Mutating a nanobody against a clostridial DUF2325 protein

The target is a DUF2325 domain-containing protein from Clostridia.

Target sequence: MSVVIIGGLDRMNSHYKNICKKHGCKSKVFTQPPANFQNQIGNPDLIVVFTKTVAHKMLDVATLKAQRTGTAIKYCHSSSSGALDEVLSEHLAC

Starting nanobody (VHH), numbered sequentially along the chain: QVQLQESGGGLVQAGGSLRLSCAASGNLSNIYSMGWYRQAPGKERELVASINTDGPIQYADSVKGRFTISRDNAKNTVYLQMNSLKPEDTAVYYCAAKRRLIYSPRYGSYGVLYYWGQGTQVTVSS

Predicted structure:
Amino acid sequence: MSVVIIGGLDRMNSHYKNICKKHGCKSKVFTQPPANFQNQIGNPDLIVVFTKTVAHKMLDVATLKAQRTGTAIKYCHSSSSGALDEVLSEHLAC
Amino acid sequence: QVQLQESGGGLVQAGGSLRLSCAASGNLSNIYSMGWYRQAPGKERELVASINTDGPIQYADSVKGRFTISRDNAKNTVYLQMNSLKPEDTAVYYCAAKRRLIYSPRYGSYGVLYYWGQGTQVTVSS
């Protein structure tokens, strides 16, 4: 399963990747907007947006991409390791 | 769970018309949107049309004025009337339903879950 993580804290980047790896997921983490962000999202199985710590432009791009392609998207106010762990656990249990 | 049954696909000449149907069954609580996506070989899946329970209808720019989505709430069925078909409309068409879920008050997490039909082929010959 591939996961794109959008927002969160820069210092947590490696932690987010490690949590995804523990769940058997490949991940890309975008804590700040790169050039050509909408192309770099690709076609993941899941998009996770940390809403408290996300640039508004990134939130809008991710939401529109998910809607346009029918990609599963989850929004989470907390950007902690526990929050990501719960989001992934709940998604995979479905 | 939600089950979506599609019908109405097929082969048609350019300029022709087809009508797709999608009947929904199962647990439909918190389903707030139904619609159609399509995927051509080698391309991303793309939204064609969607209809929200109390919100606006959306169409892809490429189909505006040619396709019409409608809903029969009594039958839990959505329809896609496709007119003036072009070879570029050739794709597998998927019915989709969207459910809004709130996962965690503790972390403030929520999401959109998609349910998919098995797809129906639409082929438009020139």

All structures and binding effects here are computed predictions that only experiments could confirm.

What does p.Gly111Tyr, in the nanobody's CDR3 loop, do? Predicted affinity is much lower. Gly111 only grazes Ile73 and Lys74 on a strand of the target, and with tyrosine there the model finds no reliable binding pose. A large, rigid ring may be hard to fit so close to that strand.

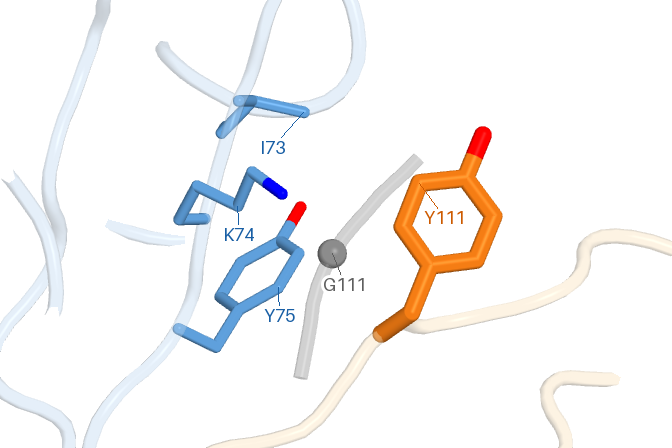
The site of p.Gly111Tyr with target Ile73, Lys74 and Tyr75; close-ups show old side chains in gray, new ones in orange and target residues in blue. In every panel, a dashed line is a polar contact in that particular model; the discussion ignores those that don't recur across predictions.

How does p.Tyr107Met, also in CDR3, compare with the starting nanobody? Predicted affinity is about the same, and the mutation is not kept. Tyr107 forms backbone hydrogen bonds with target His77 and Ser78 and rests against Ser78, Gly82, Ala83 and Glu86. Methionine retains only the Ala83 and Glu86 contacts, while nanobody Gln58 and Ser104 lose their hydrogen bonds to the target. The contacts don't explain why this costs so little.

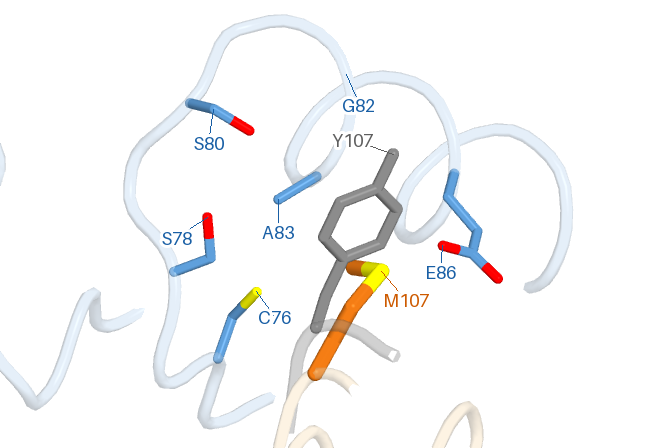
The p.Tyr107Met mutation beside target Ser78, Gly82, Ala83 and Glu86.

What about p.Ser109Tyr, two positions along? The modelled interaction gets weaker. The small serine sits against Cys76 on the target strand, whereas the tyrosine variant cannot be placed with confidence. Crowding is a plausible cause.

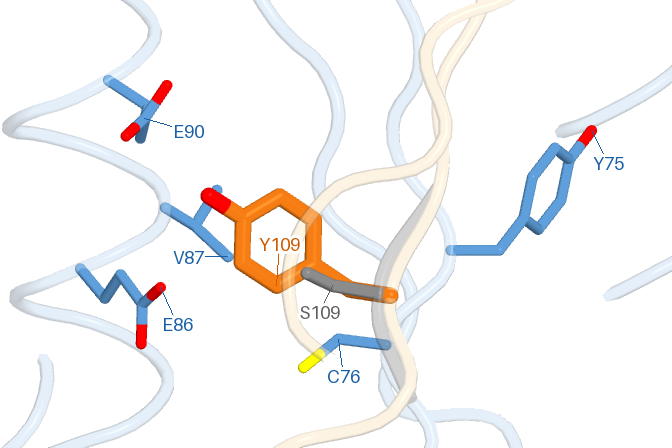
The p.Ser109Tyr mutation with target Tyr75, Cys76, Glu86, Val87 and Glu90.

What happens with the CDR3 pair p.Tyr107Phe/p.Tyr110Glu? The modelled interface deteriorates sharply, leaving no dependable pose. Nanobody Tyr110 lies against target Tyr75, and their backbones are hydrogen bonded. Position 107 loses only a hydroxyl, while 110 trades a ring for a negative charge. The latter looks more disruptive, but this step cannot separate them.

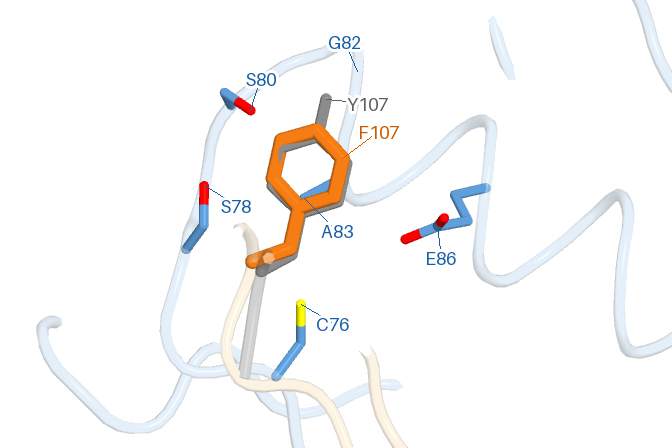
The p.Tyr107Phe half of the pair, with target Ser78, Gly82, Ala83 and Glu86.

Over in CDR2, what is the effect of p.Gln58Tyr? The modelled interaction is essentially unchanged, so the starting design remains the parent sequence. Gln58 hydrogen bonds to Gln67 on a target helix, and tyrosine makes no lasting contact in its place. That bond seems to contribute little.

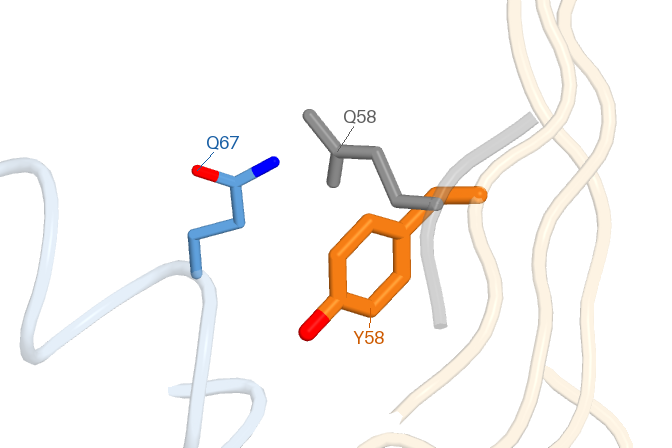
The p.Gln58Tyr mutation and target Gln67.

How does p.Tyr110Lys/p.Tyr114Leu fare? This variant is expected to be a much weaker binder. It removes two CDR3 rings, one resting on target Tyr75 and the other on the target loop at Gly70 and Thr71. No trustworthy pose emerges, perhaps because lysine and leucine cannot supply the same flat surfaces.

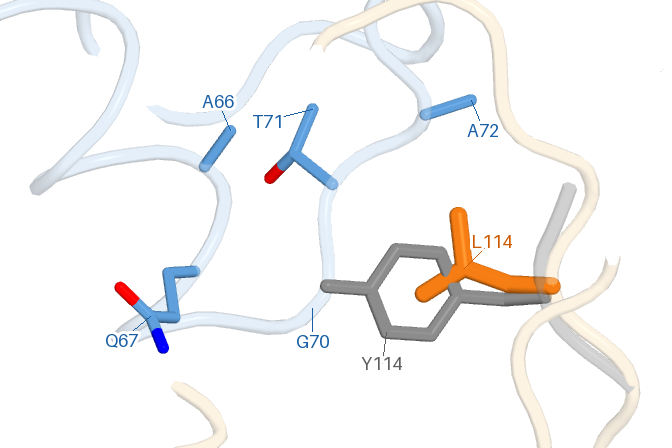
The p.Tyr114Leu mutation, overlaid on the parent's pose, near target Gly70, Thr71 and Ala72.

What if p.Tyr103Gly removes a CDR3 side chain altogether? Predicted affinity is much higher, and this becomes the parent sequence. Tyr103 leans on Glu90 in a target helix, a residue that glycine scarcely reaches. The bond from nanobody Gln58 to target Gln67 also disappears. With nothing gained, the contacts don't account for the result. Possibly the ring was an awkward fit, or glycine's flexible backbone lets the loop settle with less strain.

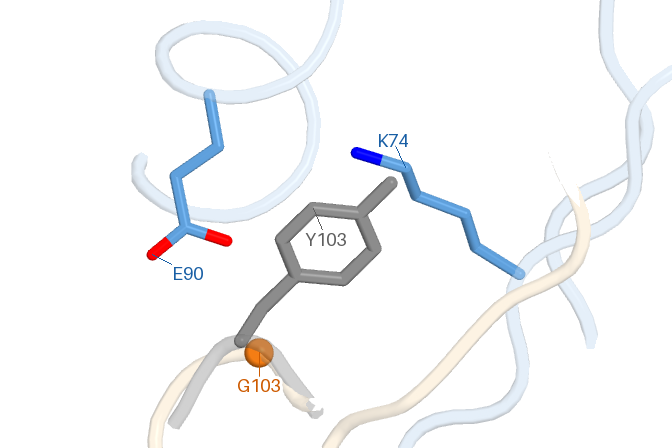
The p.Tyr103Gly mutation with target Lys74 and Glu90.

On this new parent, what does p.Tyr107Asn/p.Tyr114Lys do? The modelled interaction gets far weaker, and the pose becomes uncertain. In the parent, Tyr107 covers the target patch around Gly82 and Ala83, and Tyr114 covers target Gly70 and Thr71. A short amide and a flexible cation are probably poor covers for such small residues, though either mutation could dominate.

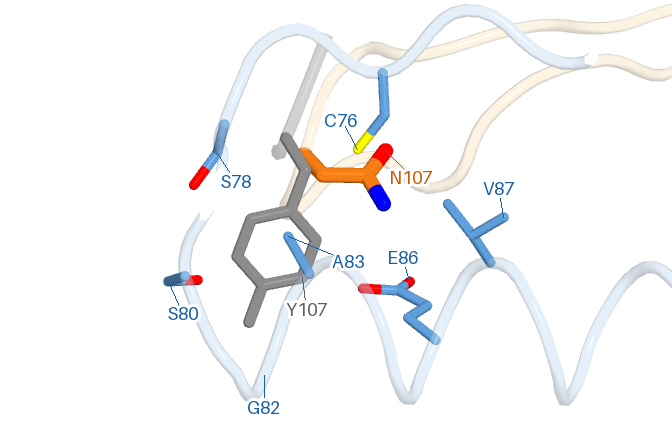
The p.Tyr107Asn mutation among target Ser78, Gly82, Ala83, Glu86 and Val87.

And if two neighbours change together, in p.Tyr110Asn/p.Gly111Thr? Predicted affinity falls steeply. Asn110 preserves the backbone bond and contact with target Tyr75, and Thr111 adds contact and a hydrogen bond with target Lys74. The nanobody framework shifts its contacts too: Tyr37 leaves target Thr69 and Gly70 to lie against Gln67, and Glu44 gains a salt bridge to target Arg68. Losing the ring or placing a branched threonine beside the strand may outweigh these additions.

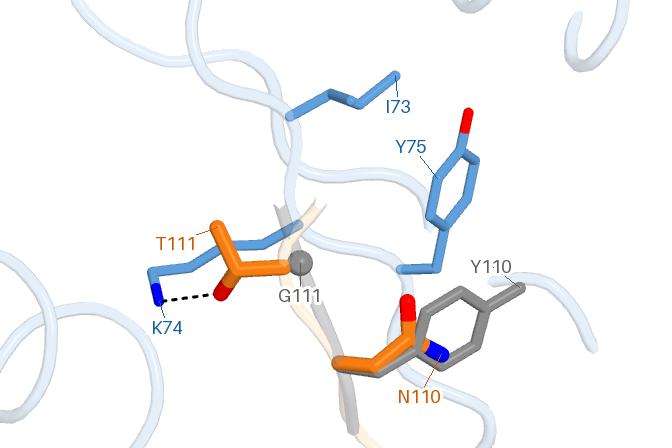
Both sites of p.Tyr110Asn/p.Gly111Thr along target Ile73, Lys74 and Tyr75.

What comes of p.Leu113Pro, near the end of CDR3? The modelled interface deteriorates badly. Leu113 only brushes target Lys74, His91 and Cys94, yet the proline variant has no convincing pose. Proline restricts the backbone and lacks an amide hydrogen, so it may distort the adjacent backbone pairing between nanobody Val112 and target Ile73.

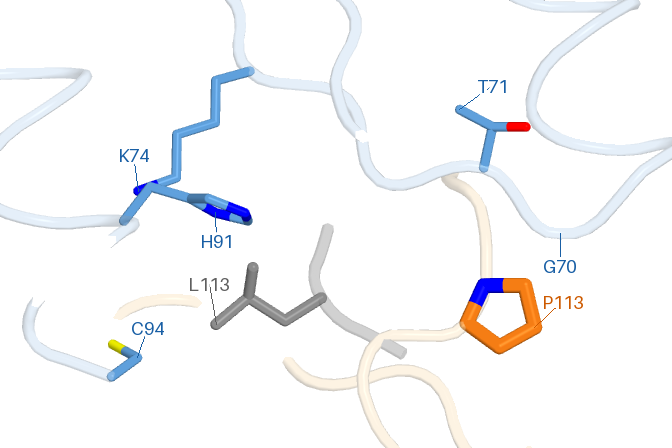
The p.Leu113Pro mutation, overlaid on the parent's pose, with target Lys74, His91 and Cys94.

How does an acidic side chain do in p.Gly111Glu? The modelled interaction gets stronger, and the mutation joins the parent sequence. Where glycine made only glancing contact, glutamate lies against target Lys74 and His91, forming a salt bridge with the first and a hydrogen bond with the second. The backbone of nanobody Ser104 also gains a hydrogen bond to target Glu90. Glutamate's slim, flexible stem appears to carry its charge out to complementary partners.

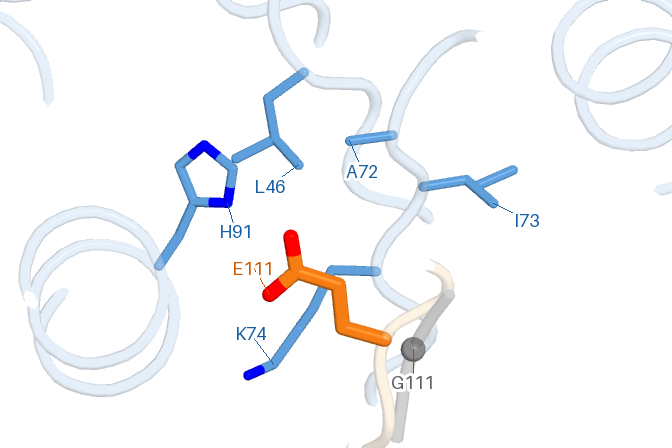
The p.Gly111Glu mutation with target Leu46, Ile73, Lys74 and His91.

What follows from p.Glu111Phe/p.Tyr114Phe? Predicted affinity is far lower, with no well-defined pose. Phenylalanine cannot reproduce the polar bonds from Glu111 to target Lys74 and His91, while position 114, over target Gly70 and Thr71, loses only its hydroxyl. The earlier tyrosine at 111 points suspicion at that position, although this step does not isolate it.

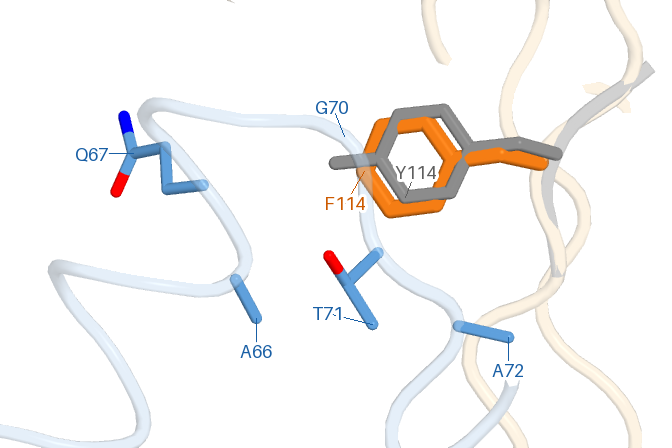
The p.Tyr114Phe half of the pair, near target Gln67, Gly70 and Thr71.

What does p.Tyr110Lys do by itself? The variant is expected to be a weaker binder. Like tyrosine, lysine pairs its backbone with target Tyr75 and lies against that residue. Since the partner stays the same, the difference may be in the quality of the fit, with a ring offering a broader surface than a thin, charged chain.

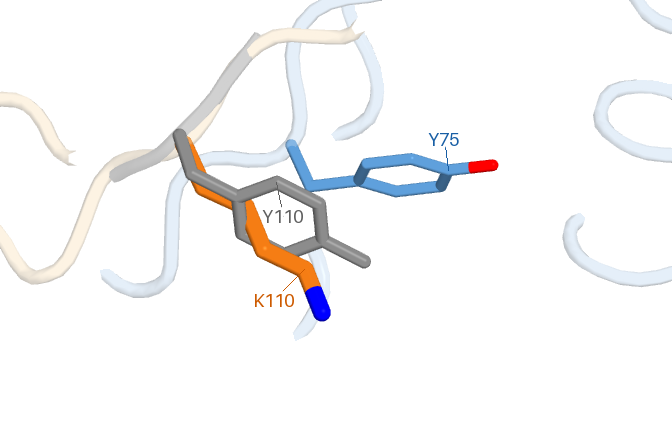
The p.Tyr110Lys mutation beside target Tyr75.

How about p.Tyr110Ile/p.Tyr114Gln? The modelled interaction weakens greatly, and the nanobody can no longer be positioned reliably. Isoleucine keeps position 110 hydrophobic, but its shape differs from the ring that met target Tyr75. Glutamine replaces the ring over target Gly70 and Thr71 with a polar chain. Either loss, or both, could be responsible.

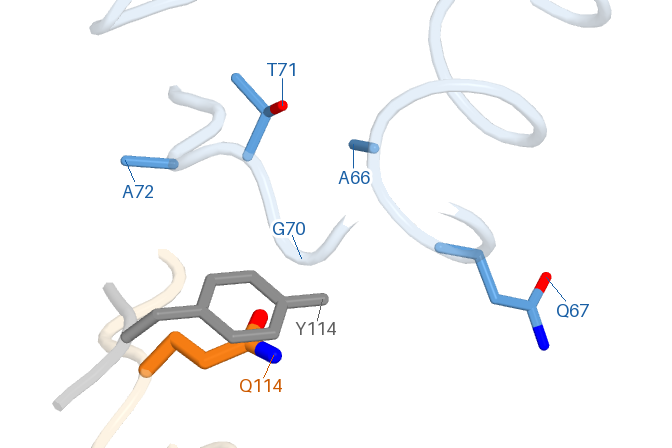
The p.Tyr114Gln mutation with target Gly70, Thr71 and Ala72.

What happens when p.Gln58Asn/p.Ser104Gly alters CDR2 and CDR3 at once? The modelled interface improves, and both mutations enter the parent sequence. Position 58 has no stable target contact before or after. Gly104 gives up serine's contact and hydrogen bond with target Glu86 but keeps the backbone bond to Glu90. A second consecutive glycine may help the loop fit along the target helix, though neither mutation is tested alone.

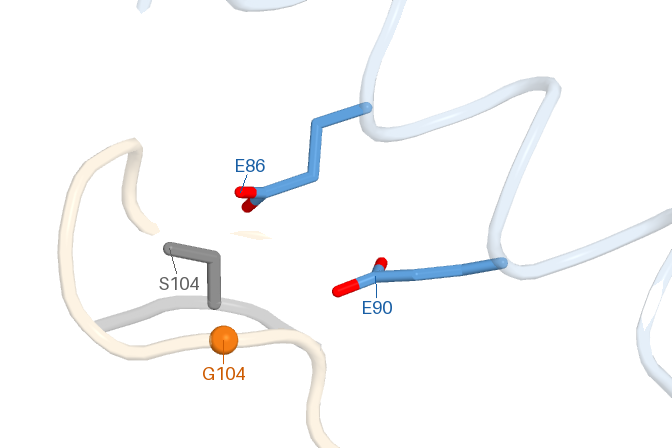
The p.Ser104Gly mutation with target Glu86 and Glu90.

Where does the CDR3 pair p.Gly104Lys/p.Val112Ser lead? Predicted affinity drops a long way, and no pose is dependable. In the parent, Gly104 bonds to target Glu90, while Val112 both pairs its backbone with target Ile73 and rests against it. Lysine might seem suited to the acidic helix, but it costs glycine's flexibility, and serine gives up valine's hydrophobic surface and preference for strands. Both could contribute.

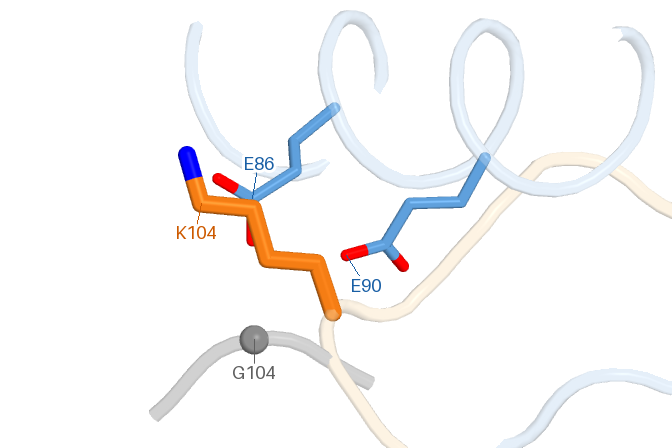
The p.Gly104Lys mutation, overlaid on the parent's pose, near target Glu86 and Glu90.

What about the single mutation p.Gly104Tyr? This is expected to be a much weaker binder. Tyrosine gains contact with target Glu86, but the backbone hydrogen bond to Glu90 is lost. That suggests the path of the backbone matters more here than added side-chain surface.

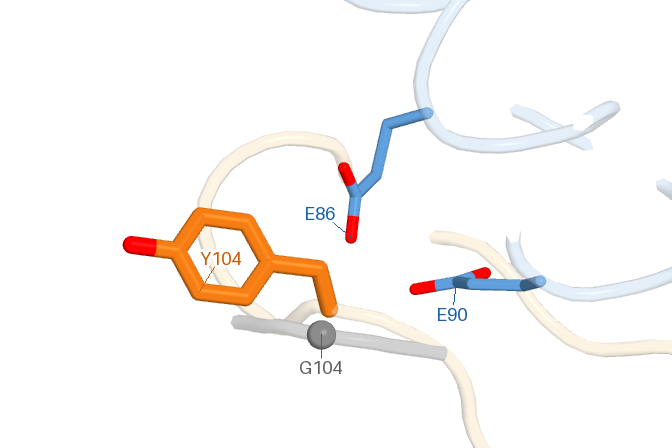
The p.Gly104Tyr mutation beside target Glu86 and Glu90.

Earlier in CDR3, what does p.Leu101Val change? Predicted affinity holds roughly level, and the parent sequence keeps its leucine. Leu101 only skims target Cys94, and the shorter valine makes no consistent contact, so there is apparently little to lose.

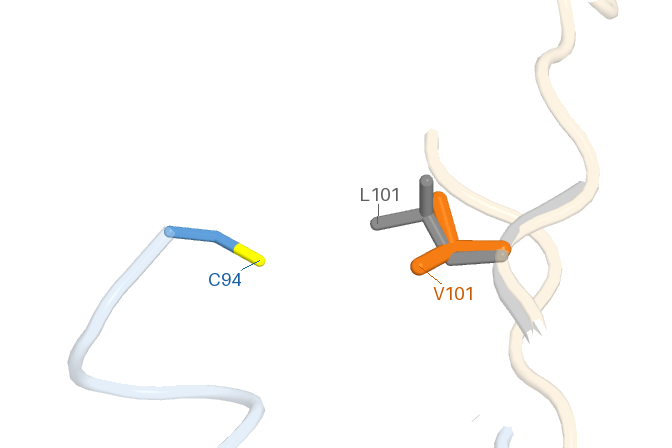
The p.Leu101Val mutation and target Cys94.

What is the effect of exchanging one acid for another in p.Glu111Asp? The modelled interaction gets far weaker, so glutamate stays. Aspartate has the same charge but is one methylene shorter, and it may be unable to reach target Lys74 and His91 as Glu111 does. Without a reliable pose for the variant, this remains an inference.

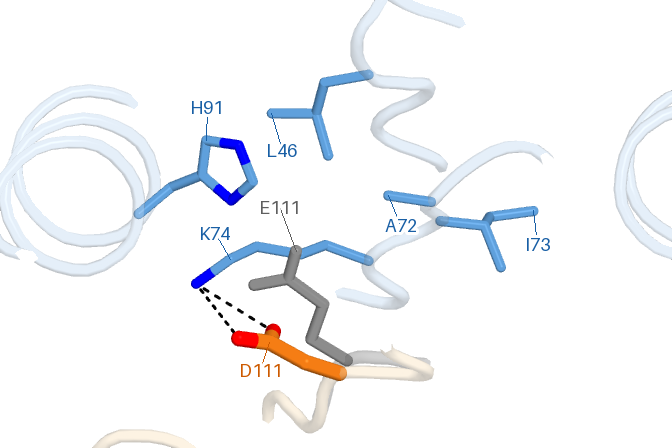
The p.Glu111Asp mutation with target Leu46, Ile73, Lys74 and His91.

The best design overall carries p.Gln58Asn/p.Tyr103Gly/p.Ser104Gly/p.Gly111Glu. It is expected to be a much stronger binder than the starting nanobody, and its interface is modelled with confidence.

Final sequence: QVQLQESGGGLVQAGGSLRLSCAASGNLSNIYSMGWYRQAPGKERELVASINTDGPINYADSVKGRFTISRDNAKNTVYLQMNSLKPEDTAVYYCAAKRRLIGGPRYGSYEVLYYWGQGTQVTVSS

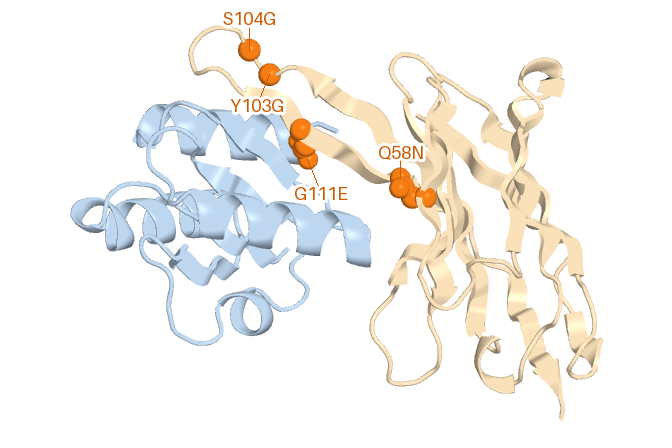
The whole final complex, with the target in pale blue, the nanobody in pale orange and side chains that differ from the start as orange spheres.

For this target, the predictions favor a CDR3 that runs backbone to backbone along the target's strand and the loop after it. Nanobody Val112 pairs with target Ile73, Tyr110 with target Tyr75, Gly108 with target His77, and Tyr107 with target His77 and Ser78. Framework residues Tyr37, Glu44, Arg45, Leu47 and Trp116 hold a second patch, at target Asn43 and from Lys65 to Gly70, though no step tests them.

Among the nanobody's side chains, the predictions favor glutamate at 111, with the charge and length to meet target Lys74 and His91, and glycines at 103 and 104 beside the acidic helix. They prefer tyrosine at 110 and the small serine at 109. Position 107 accepts tyrosine or methionine, both sizeable and largely hydrophobic. Val112 and Tyr114 seem worth keeping, although they change only alongside other mutations, while positions 58 and 101 appear tolerant. The changes to avoid are aromatic rings at 104, 109 or 111, a shorter acid at 111, lysine at 110 and proline at 113.